Biochemist: Which surface of the target does this binder cover?

Structural biologist: The target is a HigA-family addiction module antidote protein from Pseudomonadota. The 88-residue minibinder covers its N-terminal loop and an adjoining helical face of aromatic, aliphatic and charged side chains. All structures and binding outcomes here are computed, not measured.

Biochemist: The target sequence is MGADRDLPKFKPPHPGEYLRLDVLPELGLTITQMADHLGVSRASLSELVNEKRSVSLEMAQRLGQAFGNGTRFWMTLQLQRDIWEAEQEHDINVKPFPKPKAA

The starting binder is MDDEETLRRVIRALYMLRTLMDQAGLPPDEPDEKVREEVEKFFEPMSEAGRKDFGAVFKDAITLMPLREVQDEEELLREAKELLEKAQ

Computed backbone of the complex, before any changes:
């Protein structure tokens, strides 16, 4: 069955895309203004918004507090993107441990 | 809005919906009304500013919910355009 195998496997948006295309325009904020609010450098936020940097745990905490949607929301968005990217690469090959025998 | 831009908007909304359903423990085939209830519960604790900031993506997620299992990009884009136009 595999419920997640039934969902579309489109390329997940980088979390920065949400910030760039949805959040910053809706707030009417510049990157500098949002970075000041989050307590991060403009450079750090710019790299995230332009998808040059992943959401770190600390950044996810700051974003989750700022919007009230929690750290987990932002980390999950980044995780989905990371997993998708890993699944496009087949460089890591590890043998499974043997499955337990039926009792 | 061109087709590529529209598809990005749709995919952002559907991945937001997927994220919220995963956090609520909902399977992909959960009935729409239950999914709406759980998504609305997720947004209830957000500040008024947070709800407004995500308002467009949230509205898209609700509007596009019936398409969350569509696998084909061309079909998704076609169906999403229709739903988004009606929601305006």

Binder loop residue E69 only grazes target P8. Does E69F make this a better binder?

Structural biologist: Yes, it is predicted to. F69 rests against target R5 and L7, probably giving that loop a nonpolar surface that glutamate lacks. This design becomes the parent sequence, on which further mutations are made and judged.

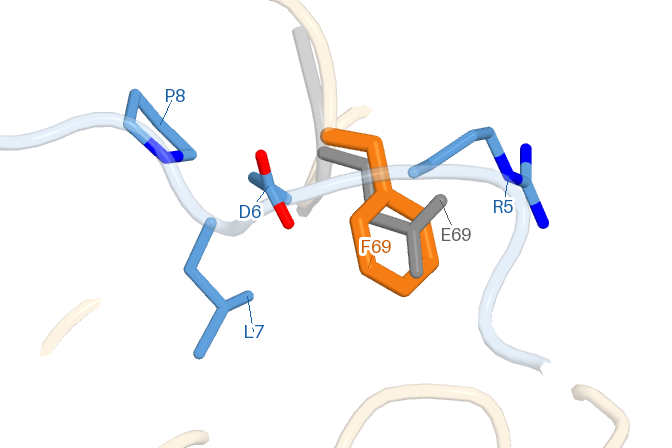
E69F near target R5, D6, L7 and P8, with the old side chain gray, the new one orange and target residues blue. Only one of the repeated predictions is pictured each time, with dashes for its possible hydrogen bonds; the text counts only contacts that most of the models share.

Biochemist: Binder K52, in helix 3, brushes target E26, while loop residue Q71 touches target P8 and hydrogen-bonds to the D6 backbone. Is K52V/Q71R predicted to be the better binder?

Structural biologist: No, predicted worse. V52 meets target L27, but R71 finds no stable partner. The pose shifts, and binder R18 and P28 lose their hold on the N-terminal loop. That may explain the decline, though neither mutation is isolated.

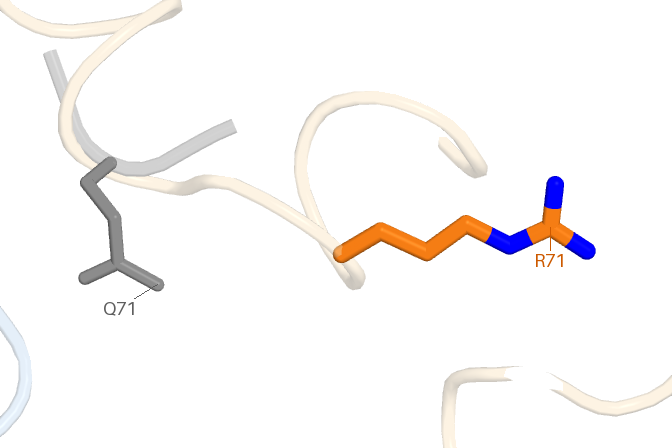
Q71R, with the old binder overlaid on the new pose.

Biochemist: Binder F69 lies against target R5 and L7. Does F69R impair binding?

Structural biologist: Yes, predicted binding is impaired. R69 merely skims target D6 and P8. A charged side chain seems a poor substitute for the ring.

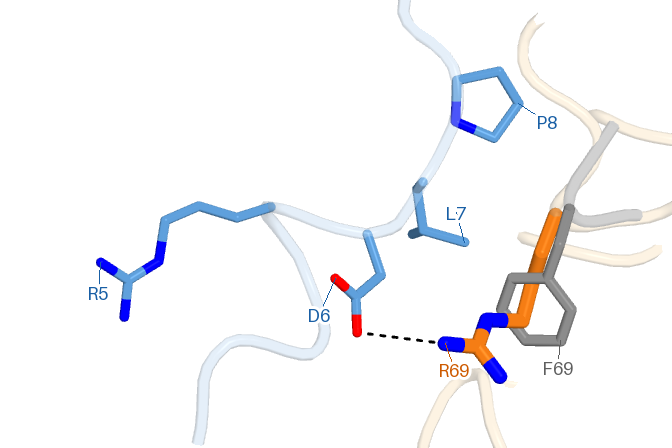
F69R near target R5, D6, L7 and P8.

Biochemist: In binder helix 1, R12 contacts target P13, Y18 and L21 and forms salt bridges with E17 and D22. Binder R18 touches target L7 and hydrogen-bonds to the P8 backbone. Does R12V/R18I make a better binder?

Structural biologist: No, a far worse one in the prediction. V12 keeps target P13 and Y18 but has no salt bridges, and I18 keeps target L7 without the hydrogen bond. Either loss, or their combination, could be responsible.

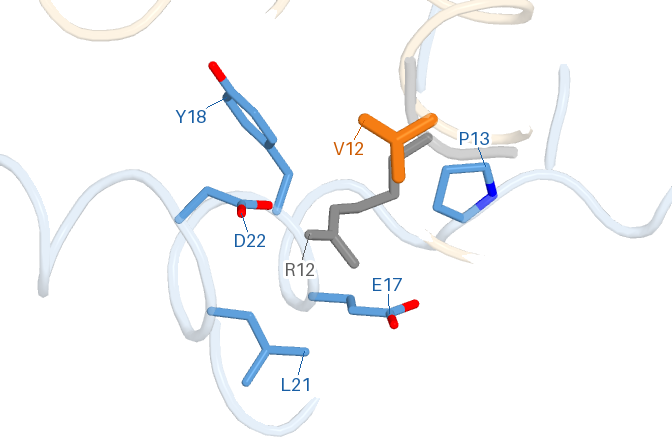
R12V near target P13, E17, Y18, L21 and D22.

Biochemist: Binder I11, also in helix 1, sits against target F10 and P13. Is I11K predicted to bind better?

Structural biologist: No, predicted comparable, so the parent sequence stays. K11 still touches target F10, perhaps because lysine's hydrocarbon stem partly replaces isoleucine.

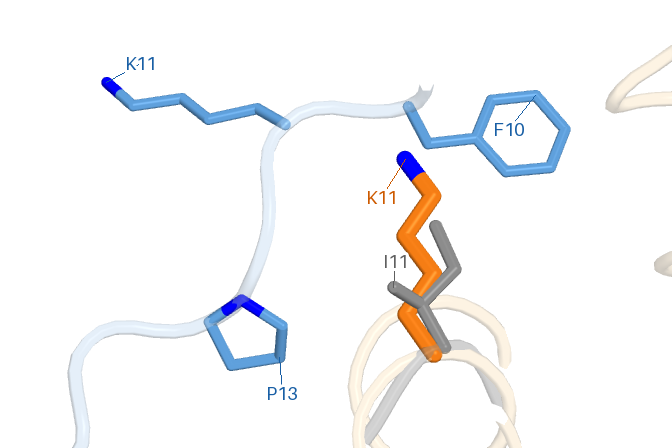
I11K near target F10, K11 and P13.

Biochemist: Binder R18 holds target L7 and the P8 backbone, and binder F69 covers target R5 and L7. Does R18K/F69Y impair binding?

Structural biologist: Yes, modelled binding is weaker. Y69 keeps the ring's contacts, while K18 touches target L7 and Q80 but lacks the backbone hydrogen bond. That loss is a plausible cause, although tyrosine's hydroxyl could also contribute.

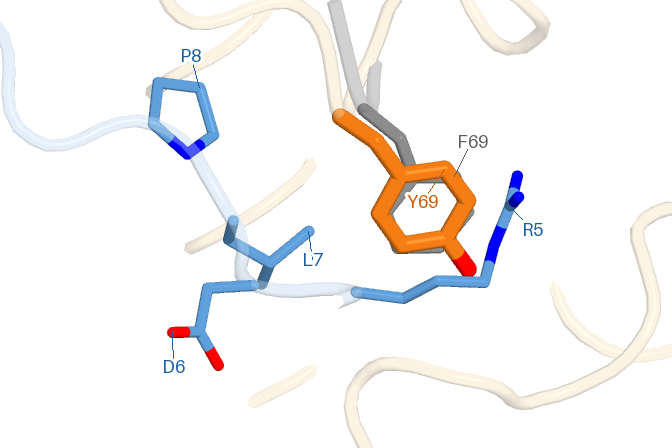
F69Y near target R5, D6, L7 and P8.

Biochemist: Binder Y15, in helix 1, nestles among target F10, P12, P13 and Q80 and hydrogen-bonds to the F10 backbone. Does Y15V improve the binder?

Structural biologist: No, it is predicted to be far worse. V15 reaches only the two prolines. Valine presumably cannot replace either the broad ring or its hydrogen-bonding hydroxyl.

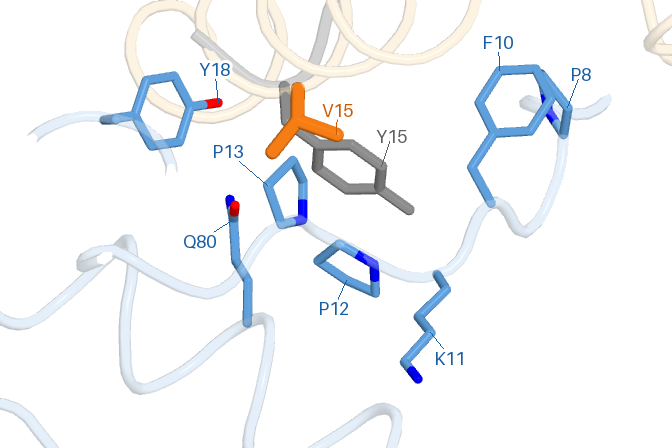
Y15V with target residues including F10, P12, P13 and Q80.

Biochemist: Binder P45, in helix 2, has no lasting contact with the target. Is P45S predicted to be the better binder?

Structural biologist: Yes, predicted better, and it joins the parent sequence. S45 only brushes target G68, so the contacts don't explain the gain. Removing proline might relax the backbone at the helix end.

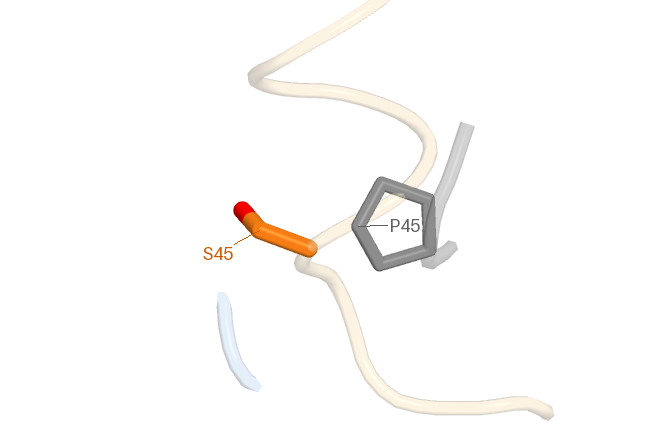
P45S, with the old binder overlaid on the new pose.

Biochemist: Binder R12 pairs with target E17 and D22, and G50, in binder helix 3, grazes target F67. Does R12M/G50M impair binding?

Structural biologist: Yes, predicted binding falls sharply. M12 keeps much of the packing without the salt bridges, and M50 presses against target F67 and N69. Binder Q23 and F42 lose contact with target F73. Added bulk may disturb the fit, but this pair alone cannot assign the blame.

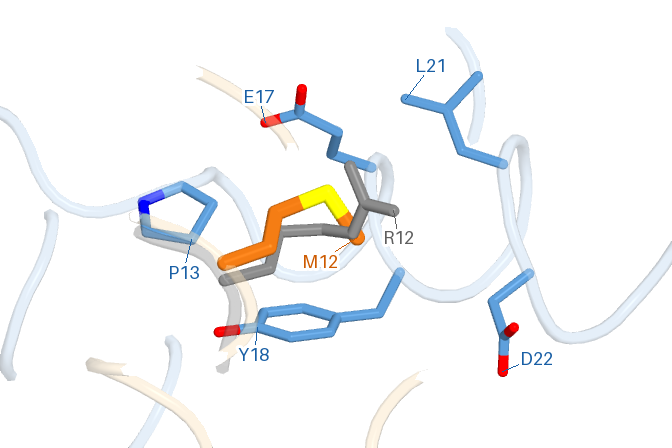
R12M near target P13, E17, Y18, L21 and D22.

Biochemist: Back at binder F69, beside target R5 and L7, does F69Q make a better binder?

Structural biologist: No, a worse one by prediction. Q69 makes only glancing contact with target D6, L7 and P8. Glutamate, arginine and glutamine all trail phenylalanine, suggesting that ring packing matters more than charge.

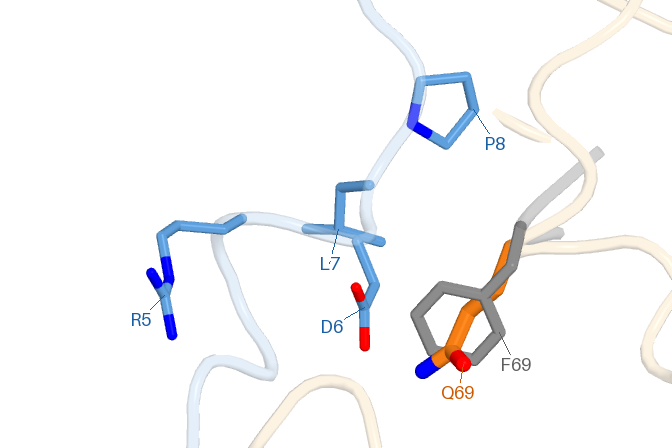
F69Q near target R5, D6, L7 and P8.

Biochemist: The binder's own D22, in helix 1, lightly touches target T76, as binder G50 does target F67. Is D22R/G50M predicted to bind better?

Structural biologist: No, predicted far worse. The binder cannot be placed reliably, so there are no new contacts to interpret. Both designs containing G50M fare badly, which casts suspicion on it without isolating it.

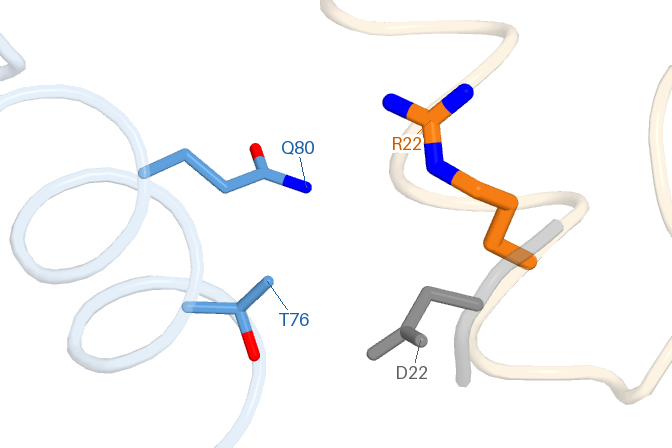
D22R near target T76 and Q80.

Biochemist: Does D22Q alone, at that same light contact with target T76, impair binding?

Structural biologist: No, predicted binding is left intact, though the mutation isn't kept. Q22 just skims target T76 and Q80, so it probably contributes little here.

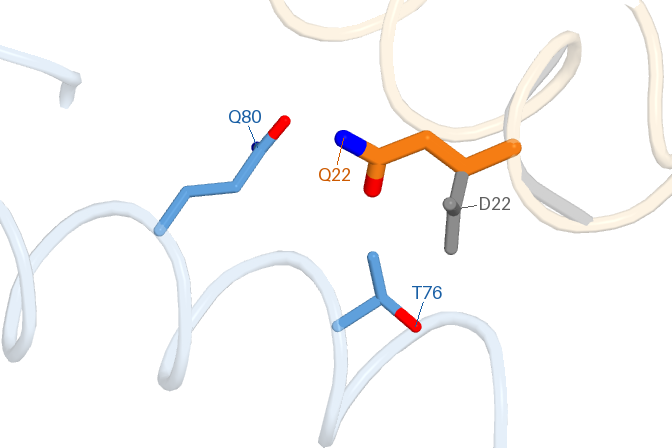
D22Q near target T76 and Q80.

Biochemist: Binder R8, in helix 1, forms a salt bridge with target E17 but lies near the like charge of target R20. Does R8Y make a better binder?

Structural biologist: No, the prediction is far worse. Y8 hydrogen-bonds to target E17 and touches L21, but binder R12 also loses its bridge to E17. Leaving that acid without either positive partner may be the cost.

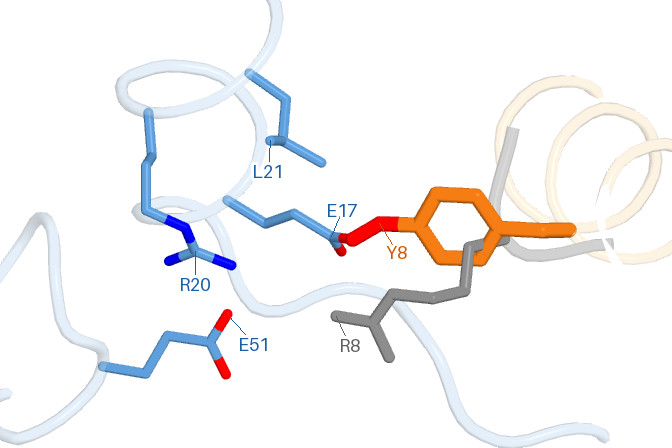
R8Y near target E17, R20, L21 and E51.

Biochemist: Binder M16, in helix 1, lies against target Y18 and F73, with its backbone hydrogen-bonded to Y18. Is M16W predicted to be the better binder?

Structural biologist: No, predicted comparable, and methionine stays. W16 keeps the same contacts, so this aromatic patch apparently accepts a larger hydrophobic group without rewarding it.

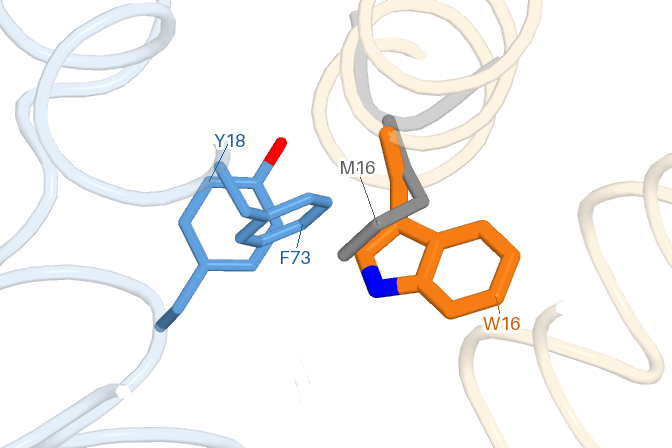
M16W near target Y18 and F73.

Biochemist: Binder T19, in helix 1, contacts target F73, T76 and L77 and hydrogen-bonds to Q80. Binder D53, in helix 3, rests on target V23 and L27. Does T19A/D53G impair binding?

Structural biologist: No, it improves predicted binding, and both mutations enter the parent sequence. A19 keeps the packing without the hydrogen bond, and G53 grazes target D22, V23, E26 and L27. Binder D22 gains a salt bridge to target R72 and a hydrogen bond to T76. Smaller side chains may let the helices settle, and removing a carboxylate near target acids may help, but the effects aren't separated.

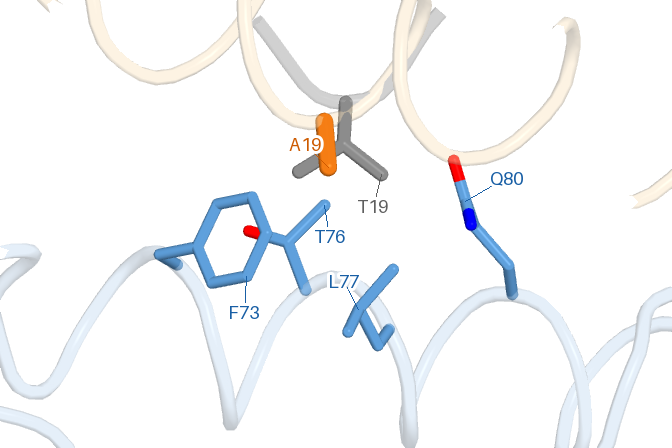
T19A near target F73, T76, L77 and Q80.

Biochemist: Binder R12 still bridges target E17 and D22. Does R12M alone make a better binder?

Structural biologist: No, it's predicted to be about the same, so arginine stays. M12 lies along target P13, E17, Y18 and L21, while binder R9 picks up a salt bridge to target D22, possibly compensating. This adds suspicion against G50M, although the parent sequence has since changed.

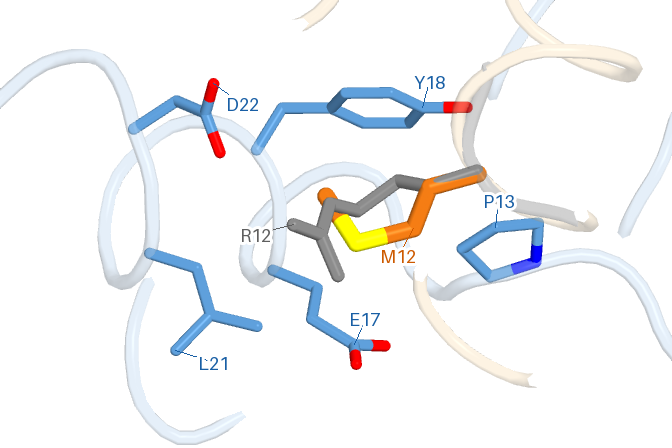
R12M near target P13, E17, Y18, L21 and D22.

Biochemist: Binder loop residue S47 hydrogen-bonds to the backbone of target A66 and F67, and binder Q71 to that of target D6. Is S47H/Q71K predicted to bind better?

Structural biologist: No, predicted comparable, and neither is kept. H47 bonds to the target Q65 backbone and retains a backbone-to-backbone bond with F67. K71 leans on target D6 and P8 without the hydrogen bond. Both loops stay engaged, which may explain the tie.

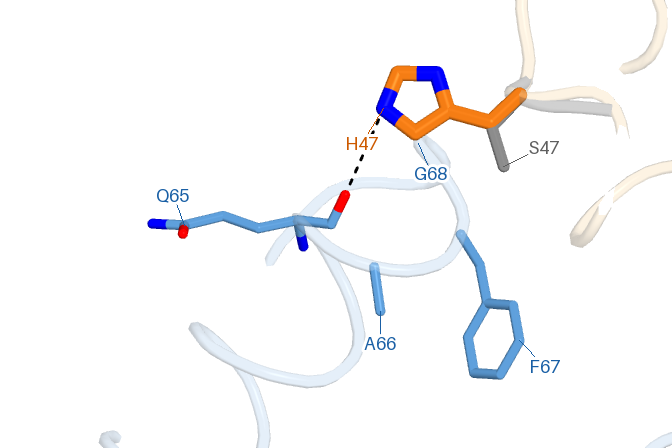
S47H near target Q65, A66, F67 and G68.

Biochemist: Binder loop residue V70 scarcely reaches target P8 and F10. Does V70M impair binding?

Structural biologist: No, modelled binding is left intact. M70 touches the same residues just as lightly, suggesting a peripheral position. Valine stays.

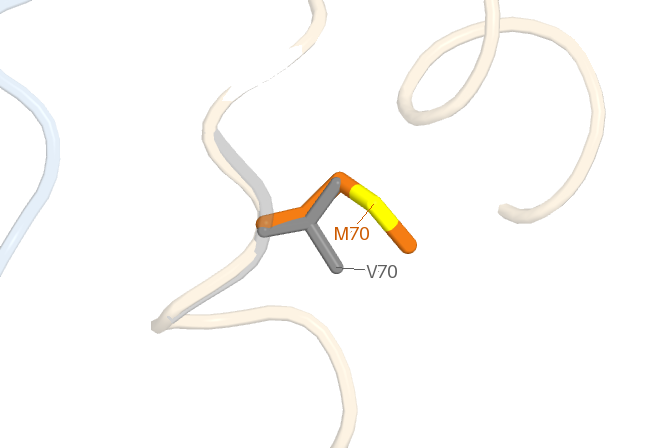
Close-up of V70M.

Biochemist: Binder R12 spans target P13, Y18 and L21 as well as the two acids. Does R12V alone make a better binder?

Structural biologist: No, predicted binding is about the same, and it isn't kept. V12 retains packing with target P13 and Y18 and its backbone hydrogen bond to Y18. The salt bridges seem dispensable in this parent sequence. That points toward R18I in the earlier pair, though the background differs.

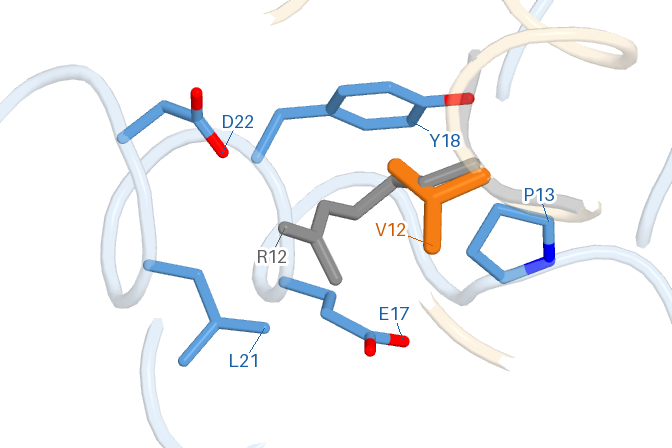
R12V near target P13, E17, Y18, L21 and D22.

Biochemist: Which design ranks best overall?

Structural biologist: T19A/P45S/D53G/E69F, which is predicted to bind far better than the start and has a confidently modelled interface. Its sequence is MDDEETLRRVIRALYMLRALMDQAGLPPDEPDEKVREEVEKFFESMSEAGRKGFGAVFKDAITLMPLRFVQDEEELLREAKELLEKAQ

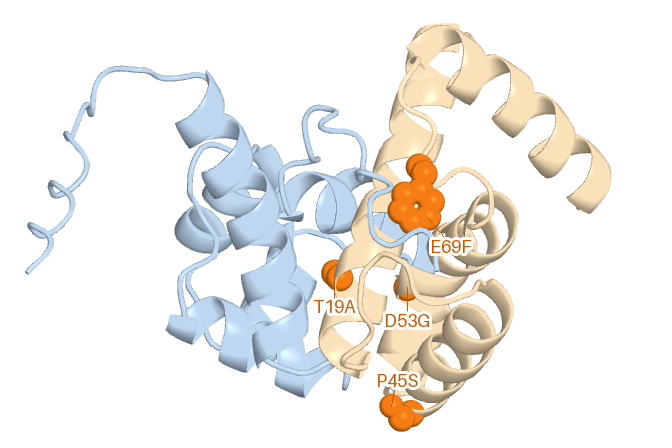
The final complex, with the target pale blue, the binder pale orange and side chains that differ from the start as orange spheres.

Biochemist: What does this target want from a binder?

Structural biologist: Along the target's N-terminal loop, the predictions favor aromatic packing and hydrogen bonds to the backbone. That means tyrosine at binder position 15, phenylalanine at 69 and probably arginine at 18. On the helical face, they favor arginine at binder position 8 opposite target E17, and a hydrophobic side chain at 16 against target Y18 and F73. Binder position 12 accepts arginine, methionine or valine in the best design. Serine is preferred to proline at 45, and alanine at 19 with glycine at 53 is favored as a pair.

The predictions argue against valine at 15, tyrosine at 8, and charged or amide side chains at 69. Methionine at 50, replacing binder R18, and K52V/Q71R also look unfavorable, though that evidence comes only from combined mutations.